User: The target is an immunity protein 40 domain-containing protein from Selenomonas.

Target sequence: MDSKAIVPMEMLEKSISLKSIGFNELAWYGKDAIKAIEYLSNNGTLILGGDVYIISEQRIKLTYDSWYYIPTENRTHQENIDAAKEKAISYIQHFIRKNGNDYLYSIIF

Starting nanobody, numbered sequentially along its chain: QVQLVESGGALVQPGGSLRLSCAASGFTSDKFIMRWYRQAPGKEREWVAGMYNADGDTSYEDSVKGRFTISRDDARNTVYLQMNSLKPEDTAVYYCNVRYTGFYWGQGTQVTVSS

Structure prediction before any mutation:
């Protein structure tokens, strides 16, 4: 998967690679993750969920925290995109309030 | 591509045991996250247990620690949930979830704990 083709360069510059733990993808700190979610959703991307990571002792570690969205047939495609965006942003905002700003978020779409 | 098939759900008595399986296919790498979720009627799916397949690291939701064990077949992409000391509150549809190139769900398997 090549996330670089989907987000602007300034978002790429703020990203952290997950390659050290075996994923060919990017993660962002909360504020930047929300911006990436907004960009992706505004450009027609349905966000299915995401994973939460922390850097501990210079290593990226899975926390196993995540959120998900399951699209429904009683919503239009755009309604699913909007609901998925709201769930993702709400999750990250809540996670920040509970746990602070030191976590990284990947976005699954 | 990625396909997940859960099995093993059943009706069991309180205090009983049950083993769920999630057979996964469509991977070209061992670098994926396996999770079990459960969904009781009227509730959202809630995380139960997770494992990073590449290194076997695991984590559990507090209410199942010491009772449930996630494990895998090292030679195959099959993940198990061993559930011991089952309680009525464990009644739910159990879903396998895999994070790989995307975010994939199985169909679910019903576990009912009732006398």
């Amino acid at each position: 998967m090549d996330s670089k083709a989907i987000v602007p360069m300034e978002m790429l510059e703020k990203s952290i690679s997950l390659k050290s733990i075996g994923f060919n993808e990017l993660a962002w700190y909360g504020k930047d993750a929300i911006k990436a979610i907004e960009y992706l959703s505004n450009n027609g991307t349905l966000i299915l969920g995401g994973d939460v990571y922390i850097i501990s002792e210079q290593r990226i570690k899975l926390t196993y925290d995540s959120w998900y969205y399951i699209p429904t047939e009683n919503r239009t495609h755009q309604e699913n995109i909007d609901a998925a965006k709201e769930k993702a942003i709400s999750y990250i905002q809540h996670f920040i309030r509970k746990n602070g700003n030191d976590y990284l978020y990947s976005i699954i779409f | 591509q990625v396909q997940l098939v859960e099995s093993g759900g059943a009706l069991v008595q309180p205090g009983g045991s049950l083993r769920l399986s999630c057979a996964a296919s469509g991977f070209t790498s061992d670098k994926f996250i396996m999770r079990w979720y459960r969904q009781a009627p009227g509730k959202e799916r809630e995380w139960v247990a997770g494992m990073y397949n590449a290194d076997g690291d695991t984590s559990y939701e507090d209410s199942v620690k010491g009772r449930f064990t996630i494990s895998r077949d090292d030679a195959r992409n099959t993940v198990y949930l061993q559930m011991n000391s089952l309680k009525p509150e464990d009644t739910a549809v159990y879903y396998c979830n895999v994070r790989y190139t995307g975010f994939y769900w199985g169909q679910g398997t019903q576990v009912t704990v009732s006398s």

Reply: All structures and binding effects here are inferred by computation, not observed.

User: What happens in the first trial, changing binder aspartate 57 to glutamine in CDR2?

Reply: It is predicted to be severely damaging. Asp57 hydrogen-bonds to target Tyr64 through both backbone and side chain, whereas Gln57 keeps only the backbone bond. The longer side chain probably puts its polar tip out of position.

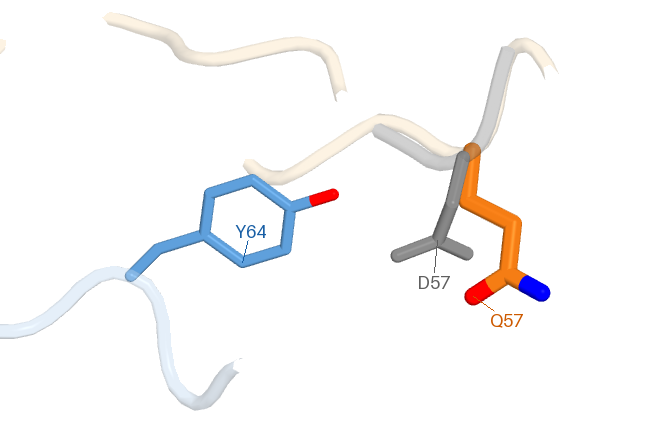
Binder aspartate 57 (old side chain, gray) to glutamine (new, orange), beside target Tyr64 (blue). Here and below, any dashes link polar atoms that lie close in one sampled model; some don't hold up in repeat predictions, and the text doesn't count them.

User: What about lysine 31 to threonine, in CDR1?

Reply: This replacement is computed to be favorable and gives the new running best. Lys31 simply rests against target Gly22, while Thr31 also hydrogen-bonds to its backbone. A short side chain with a hydroxyl seems to suit this accessible loop backbone.

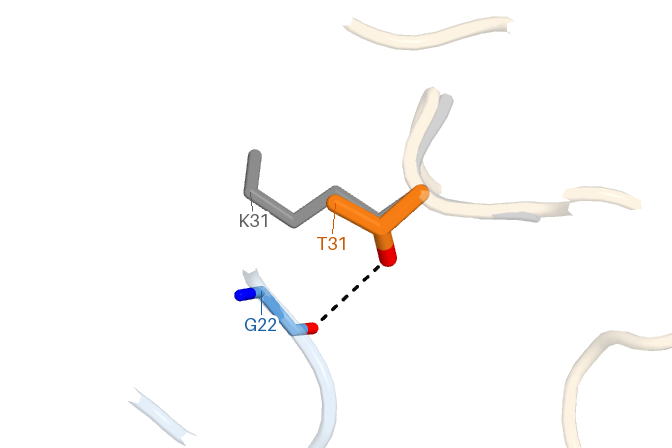
Binder lysine 31 to threonine, with target Gly22.

User: And methionine 51 to leucine, in CDR2?

Reply: It is predicted to be tolerated, with no clear gain, so Met51 stays. Either hydrophobic side chain only grazes target Tyr64.

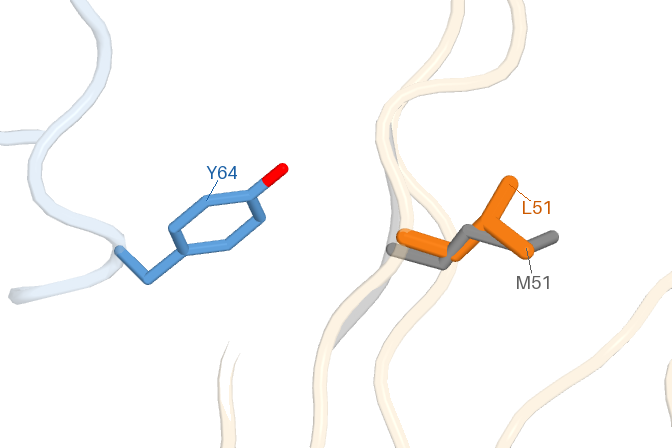
Binder methionine 51 to leucine, with target Tyr64.

User: How does tyrosine 100 to arginine fare in CDR3?

Reply: The computed effect is neutral, and Tyr100 stays. Tyr100 brushes target Glu25, and Arg100 brushes both it and target Phe23 without forming a salt bridge. Elsewhere, binder Thr31 trades its hydrogen bond to target Gly22 for packing against Phe23, changes that may offset each other.

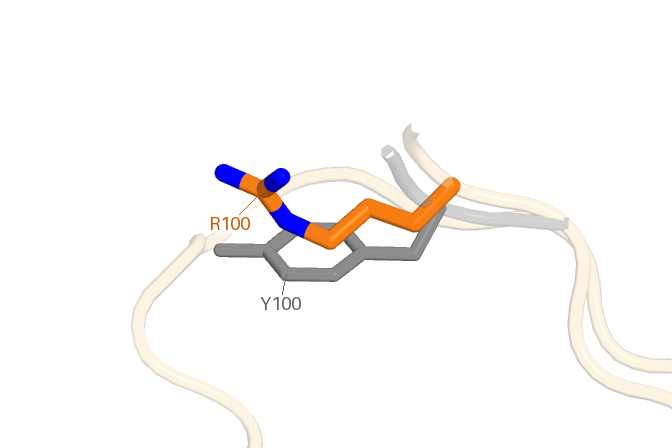
Binder tyrosine 100 to arginine, with no target residue near enough to draw.

User: What if methionine 51, tyrosine 52 and threonine 58 in CDR2 all change to tryptophan?

Reply: Together they are predicted to destabilize the complex greatly. Trp52 lies against target Ile21, Leu62 and Tyr64, but lacks Tyr52's contact with target Phe23 and its hydrogen bond to the Ile21 backbone. Position 51 stays marginal, and position 58 loses its faint contact with Tyr64.

Binder Thr31 gains contact with Phe23 but loses its hydrogen bond, while binder Ile33 loses its packing and Asp57 its backbone bond with target Tyr64. The added bulk may disturb the fit, though no single replacement can be blamed.

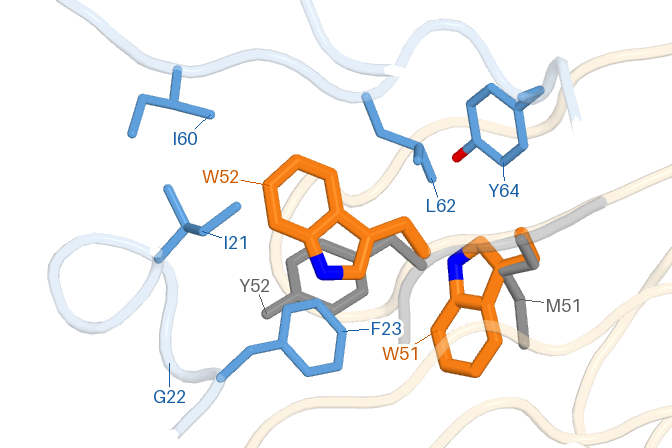
Binder tyrosine 52 and methionine 51 to tryptophan, with target Ile21, Phe23, Leu62 and Tyr64.

User: What does arginine 35 to asparagine do in CDR1?

Reply: It is computed to be unfavorable. Arg35 forms a salt bridge with Asp51 on a target strand, whereas the short, neutral Asn35 merely skims target Tyr64. Losing the charge pair is the likely cost.

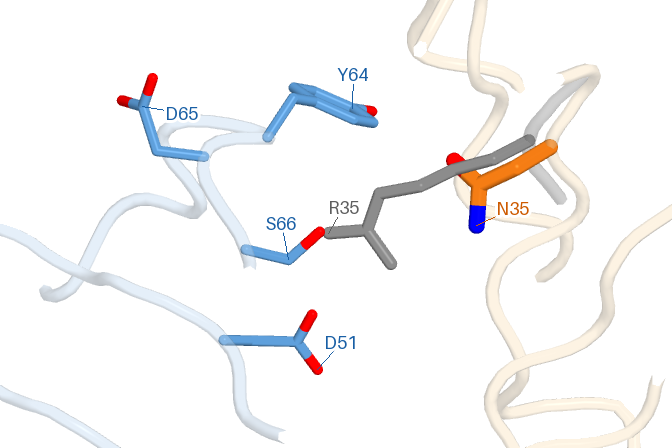
Binder arginine 35 to asparagine, with target Asp51, Tyr64, Asp65 and Ser66.

User: And tyrosine 52 to phenylalanine?

Reply: This is predicted to stabilize the complex, so Phe52 joins Thr31 in the running best. Without the hydroxyl, the hydrogen bond to the backbone of target Ile21 gives way to packing against that residue. Contacts with target Phe23 and Leu62 and the backbone bond to target Tyr64 persist, and binder Thr31 now meets Phe23 too. This hydrophobic patch seems to prefer a nonpolar ring.

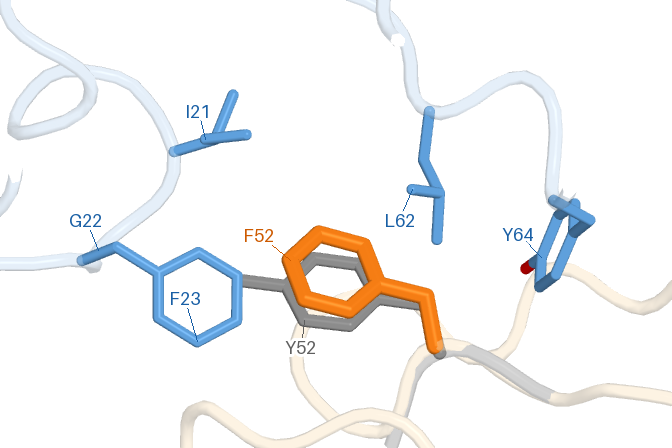
Binder tyrosine 52 to phenylalanine, with target Ile21, Phe23, Leu62 and Tyr64.

User: What about aspartate 57 to serine, together with threonine 101 to serine and phenylalanine 103 to leucine in CDR3?

Reply: The combination is predicted to be advantageous, and all three enter the running best. Ser57 preserves Asp57's hydrogen bonding to target Tyr64. Position 101 exchanges a faint contact with target Met1 for one with Glu25. Where Phe103 lay against target Ile108, Leu103 also reaches target Leu48. Binder Trp105 gains contact with target Ile70, while binder Ile33 loses contact with Tyr64. Better hydrophobic fit may explain the gain, but the trial isolates no replacement.

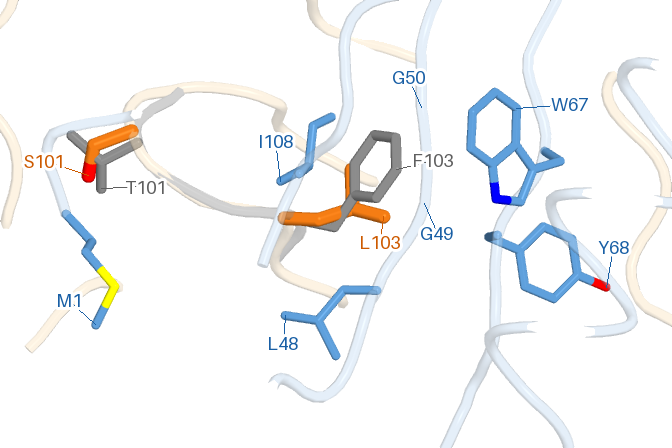
Binder phenylalanine 103 to leucine and threonine 101 to serine, with target Met1, Leu48, Tyr68 and Ile108.

User: How does threonine 31 to asparagine compare?

Reply: It is predicted to be damaging. Asn31 still touches target Gly22, but lacks Thr31's hydrogen bond to that backbone and its contact with target Phe23. Polarity alone seems insufficient without a suitable shape.

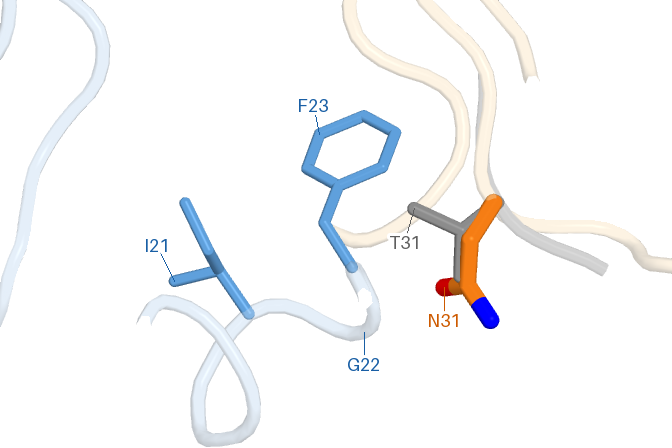
Binder threonine 31 to asparagine, with target Ile21, Gly22 and Phe23.

User: What follows from arginine 99 to leucine, in CDR3?

Reply: The replacement is computed to be strongly unfavorable. Arg99 forms salt bridges with target Glu25 and Asp51 while lying against Phe23 and Ile108. Leu99 touches target Gly49, Gly50 and Ile108 but cannot pair with the acids, probably a major cost.

The losses extend to the binder's framework: Tyr37's hydrogen bond to target Ser66, Glu44's salt bridge with target Lys87 and Arg45's packing against target Tyr68 all disappear.

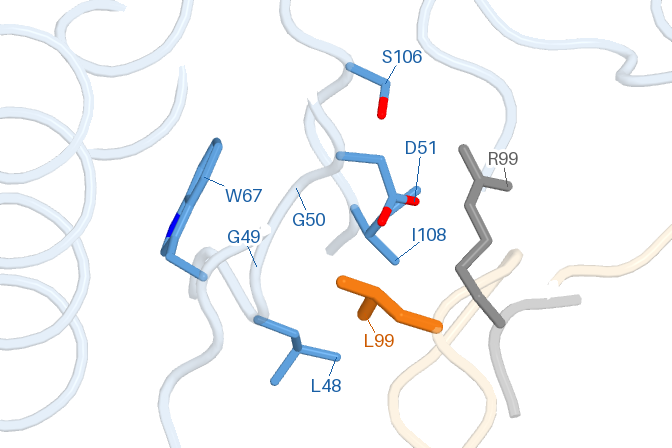
Binder arginine 99 to leucine, with target Gly49, Gly50, Asp51 and Ile108.

User: And threonine 58 to asparagine?

Reply: That is predicted to be tolerated, leaving the running best unchanged. Both small polar residues sit at the edge of the interface, scarcely reaching target Tyr64.

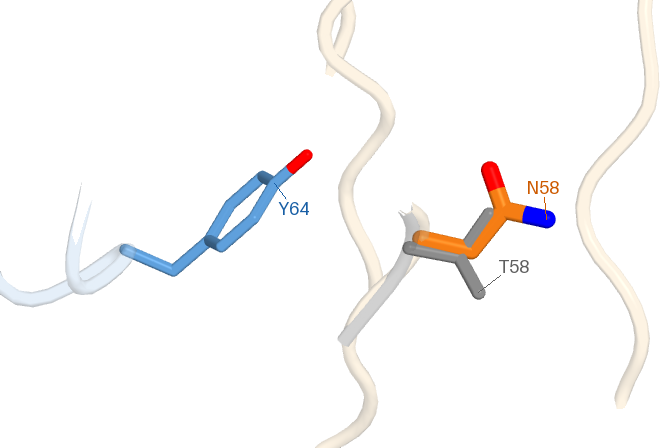
Binder threonine 58 to asparagine, with target Tyr64.

User: What about combining threonine 31 to serine, phenylalanine 52 to glycine and serine 101 to aspartate?

Reply: This set is predicted to destabilize the complex. Gly52 keeps the backbone bond to target Tyr64 but has no ring to cover target Ile21, Phe23 and Leu62. Ser31 retains the hydrogen bond to target Gly22 and the Phe23 contact, yet no longer nestles against Gly22. Position 101 shifts its glancing contact from target Glu25 to Phe109. The missing ring is a plausible cause, though it is not tested alone.

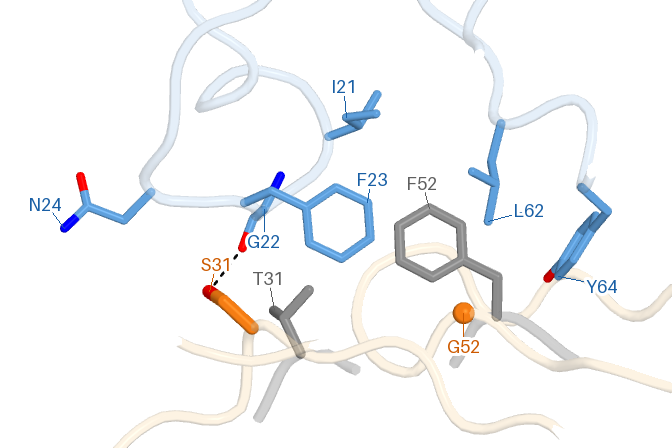
Binder threonine 31 to serine and phenylalanine 52 to glycine, with target Ile21, Gly22, Phe23 and Leu62.

User: How about phenylalanine 52 to leucine, serine 57 to arginine and tyrosine 100 to alanine?

Reply: Together these are predicted to be highly damaging. Leu52 keeps contact with target Phe23 but misses Ile21 and Leu62, and Arg57 loses the side-chain bond to target Tyr64. Both keep their backbone bonds. Ala100, like Tyr100, is peripheral, and binder Ser101 gains a backbone-to-backbone hydrogen bond with target Met1. The losses in CDR2 may outweigh that gain, but their shares cannot be separated.

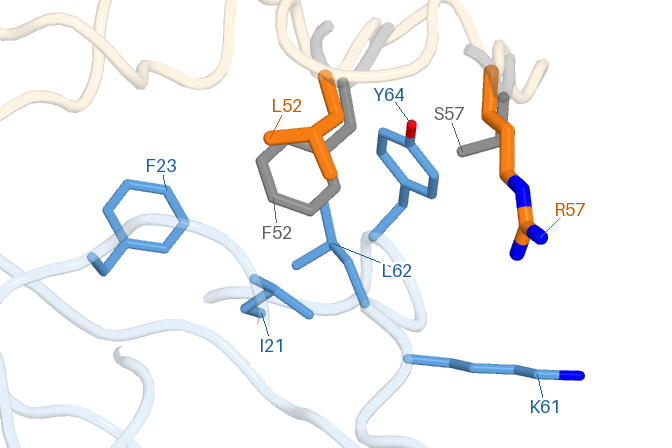
Binder phenylalanine 52 to leucine and serine 57 to arginine, with target Ile21, Phe23, Leu62 and Tyr64.

User: What does serine 57 to lysine do?

Reply: It is computed to be unfavorable. Lys57 holds target Tyr64 through its backbone alone, its amine probably lying too far out to substitute for serine's hydroxyl.

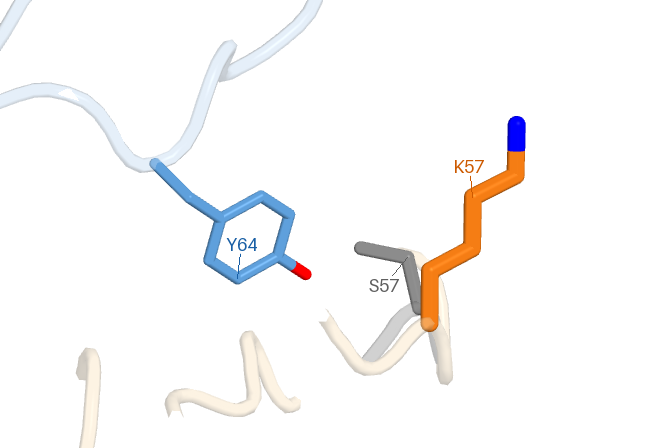
Binder serine 57 to lysine, with target Tyr64.

User: And leucine 103 to isoleucine?

Reply: The prediction is essentially unchanged, so Leu103 stays. Both isomers sit against target Leu48 and Ile108, and Ile103 adds target Gly49 without evident benefit. This nonpolar strand surface appears to accept either branching pattern.

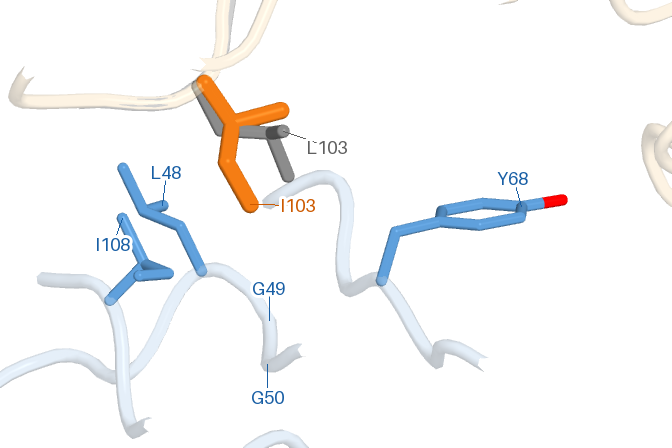
Binder leucine 103 to isoleucine, with target Leu48, Gly49 and Ile108.

User: What about glycine 102 to lysine, in CDR3?

Reply: It is predicted to be tolerated, but is not carried forward. Gly102 hardly reaches target Ile108, and Lys102 only brushes it and target Phe109. There seems to be room for a side chain but little for it to engage.

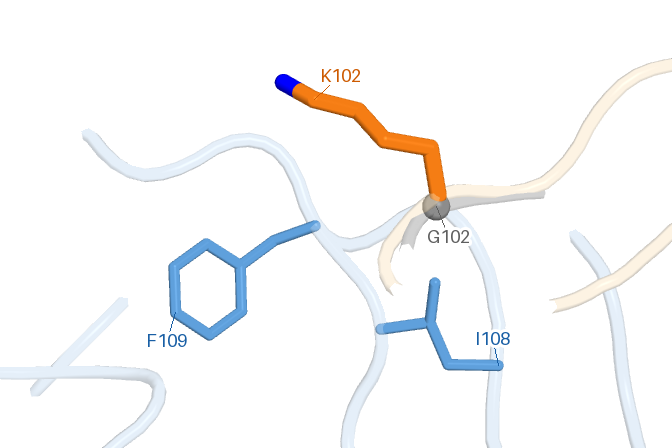
Binder glycine 102 to lysine, with target Ile108 and Phe109.

User: How does serine 57 to proline fare?

Reply: Proline is predicted to destabilize the complex. The backbone bond to target Tyr64 survives, but the side-chain bond goes with the hydroxyl. That loss is the likely reason, as it also accompanies glutamine and lysine here.

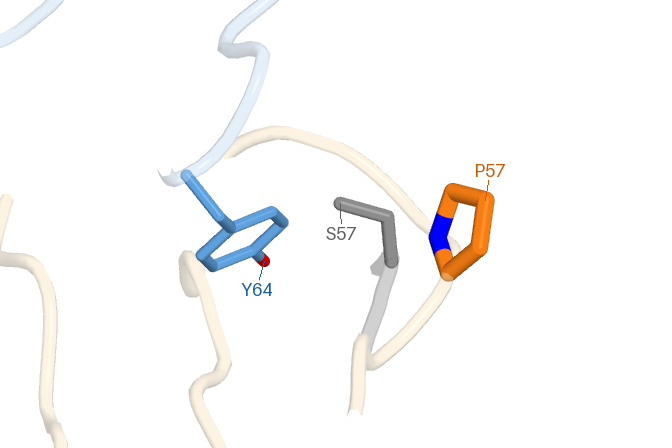
Binder serine 57 to proline, with target Tyr64.

User: Which design is best overall?

Reply: It carries lysine 31 to threonine, tyrosine 52 to phenylalanine, aspartate 57 to serine, threonine 101 to serine and phenylalanine 103 to leucine. It is computed to be far more favorable than the start, and its interface is modelled with confidence.

Its sequence is: QVQLVESGGALVQPGGSLRLSCAASGFTSDTFIMRWYRQAPGKEREWVAGMFNADGSTSYEDSVKGRFTISRDDARNTVYLQMNSLKPEDTAVYYCNVRYSGLYWGQGTQVTVSS

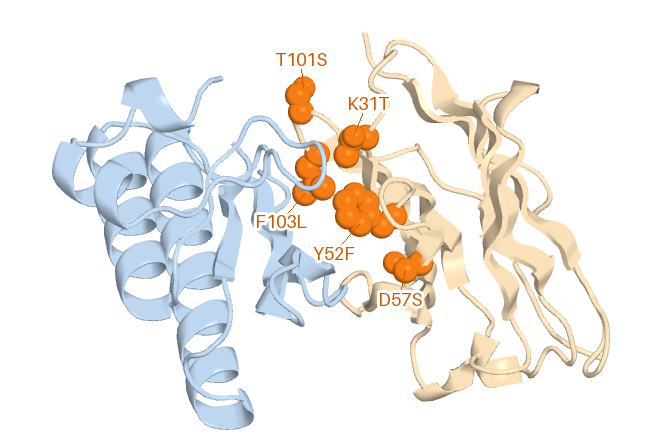
The whole final complex, with the target pale blue, the binder pale orange and side chains that differ from the start as orange spheres.

User: What does this target want from a binder?

Reply: The predictions favor arginines at binder positions 35 and 99, both paired with target Asp51 and the latter also with Glu25. They favor phenylalanine at 52 against target Ile21, Phe23 and Leu62, and threonine at 31 beside the backbone of target Gly22. Position 57 suits a short hydrogen-bonding residue, serine or aspartate, facing target Tyr64, and 103 suits leucine or isoleucine against target Leu48 and Ile108.

Other binder residues support the modelled interface but are never varied. Ile33 meets target Phe23 and Leu62, and Trp47 and Ser59 meet target Tyr64. Binder Tyr37, Arg45 and Trp105 gather around target Tyr68, and binder Glu44 pairs with target Lys87.

The predictions argue against removing either key arginine, placing asparagine at 31, or putting long side chains or proline at 57. Tryptophan, leucine and glycine at 52 also look unfavorable, though each appears only in combination. Single replacements at the peripheral positions 51, 58, 100 and 102 offer little predicted gain.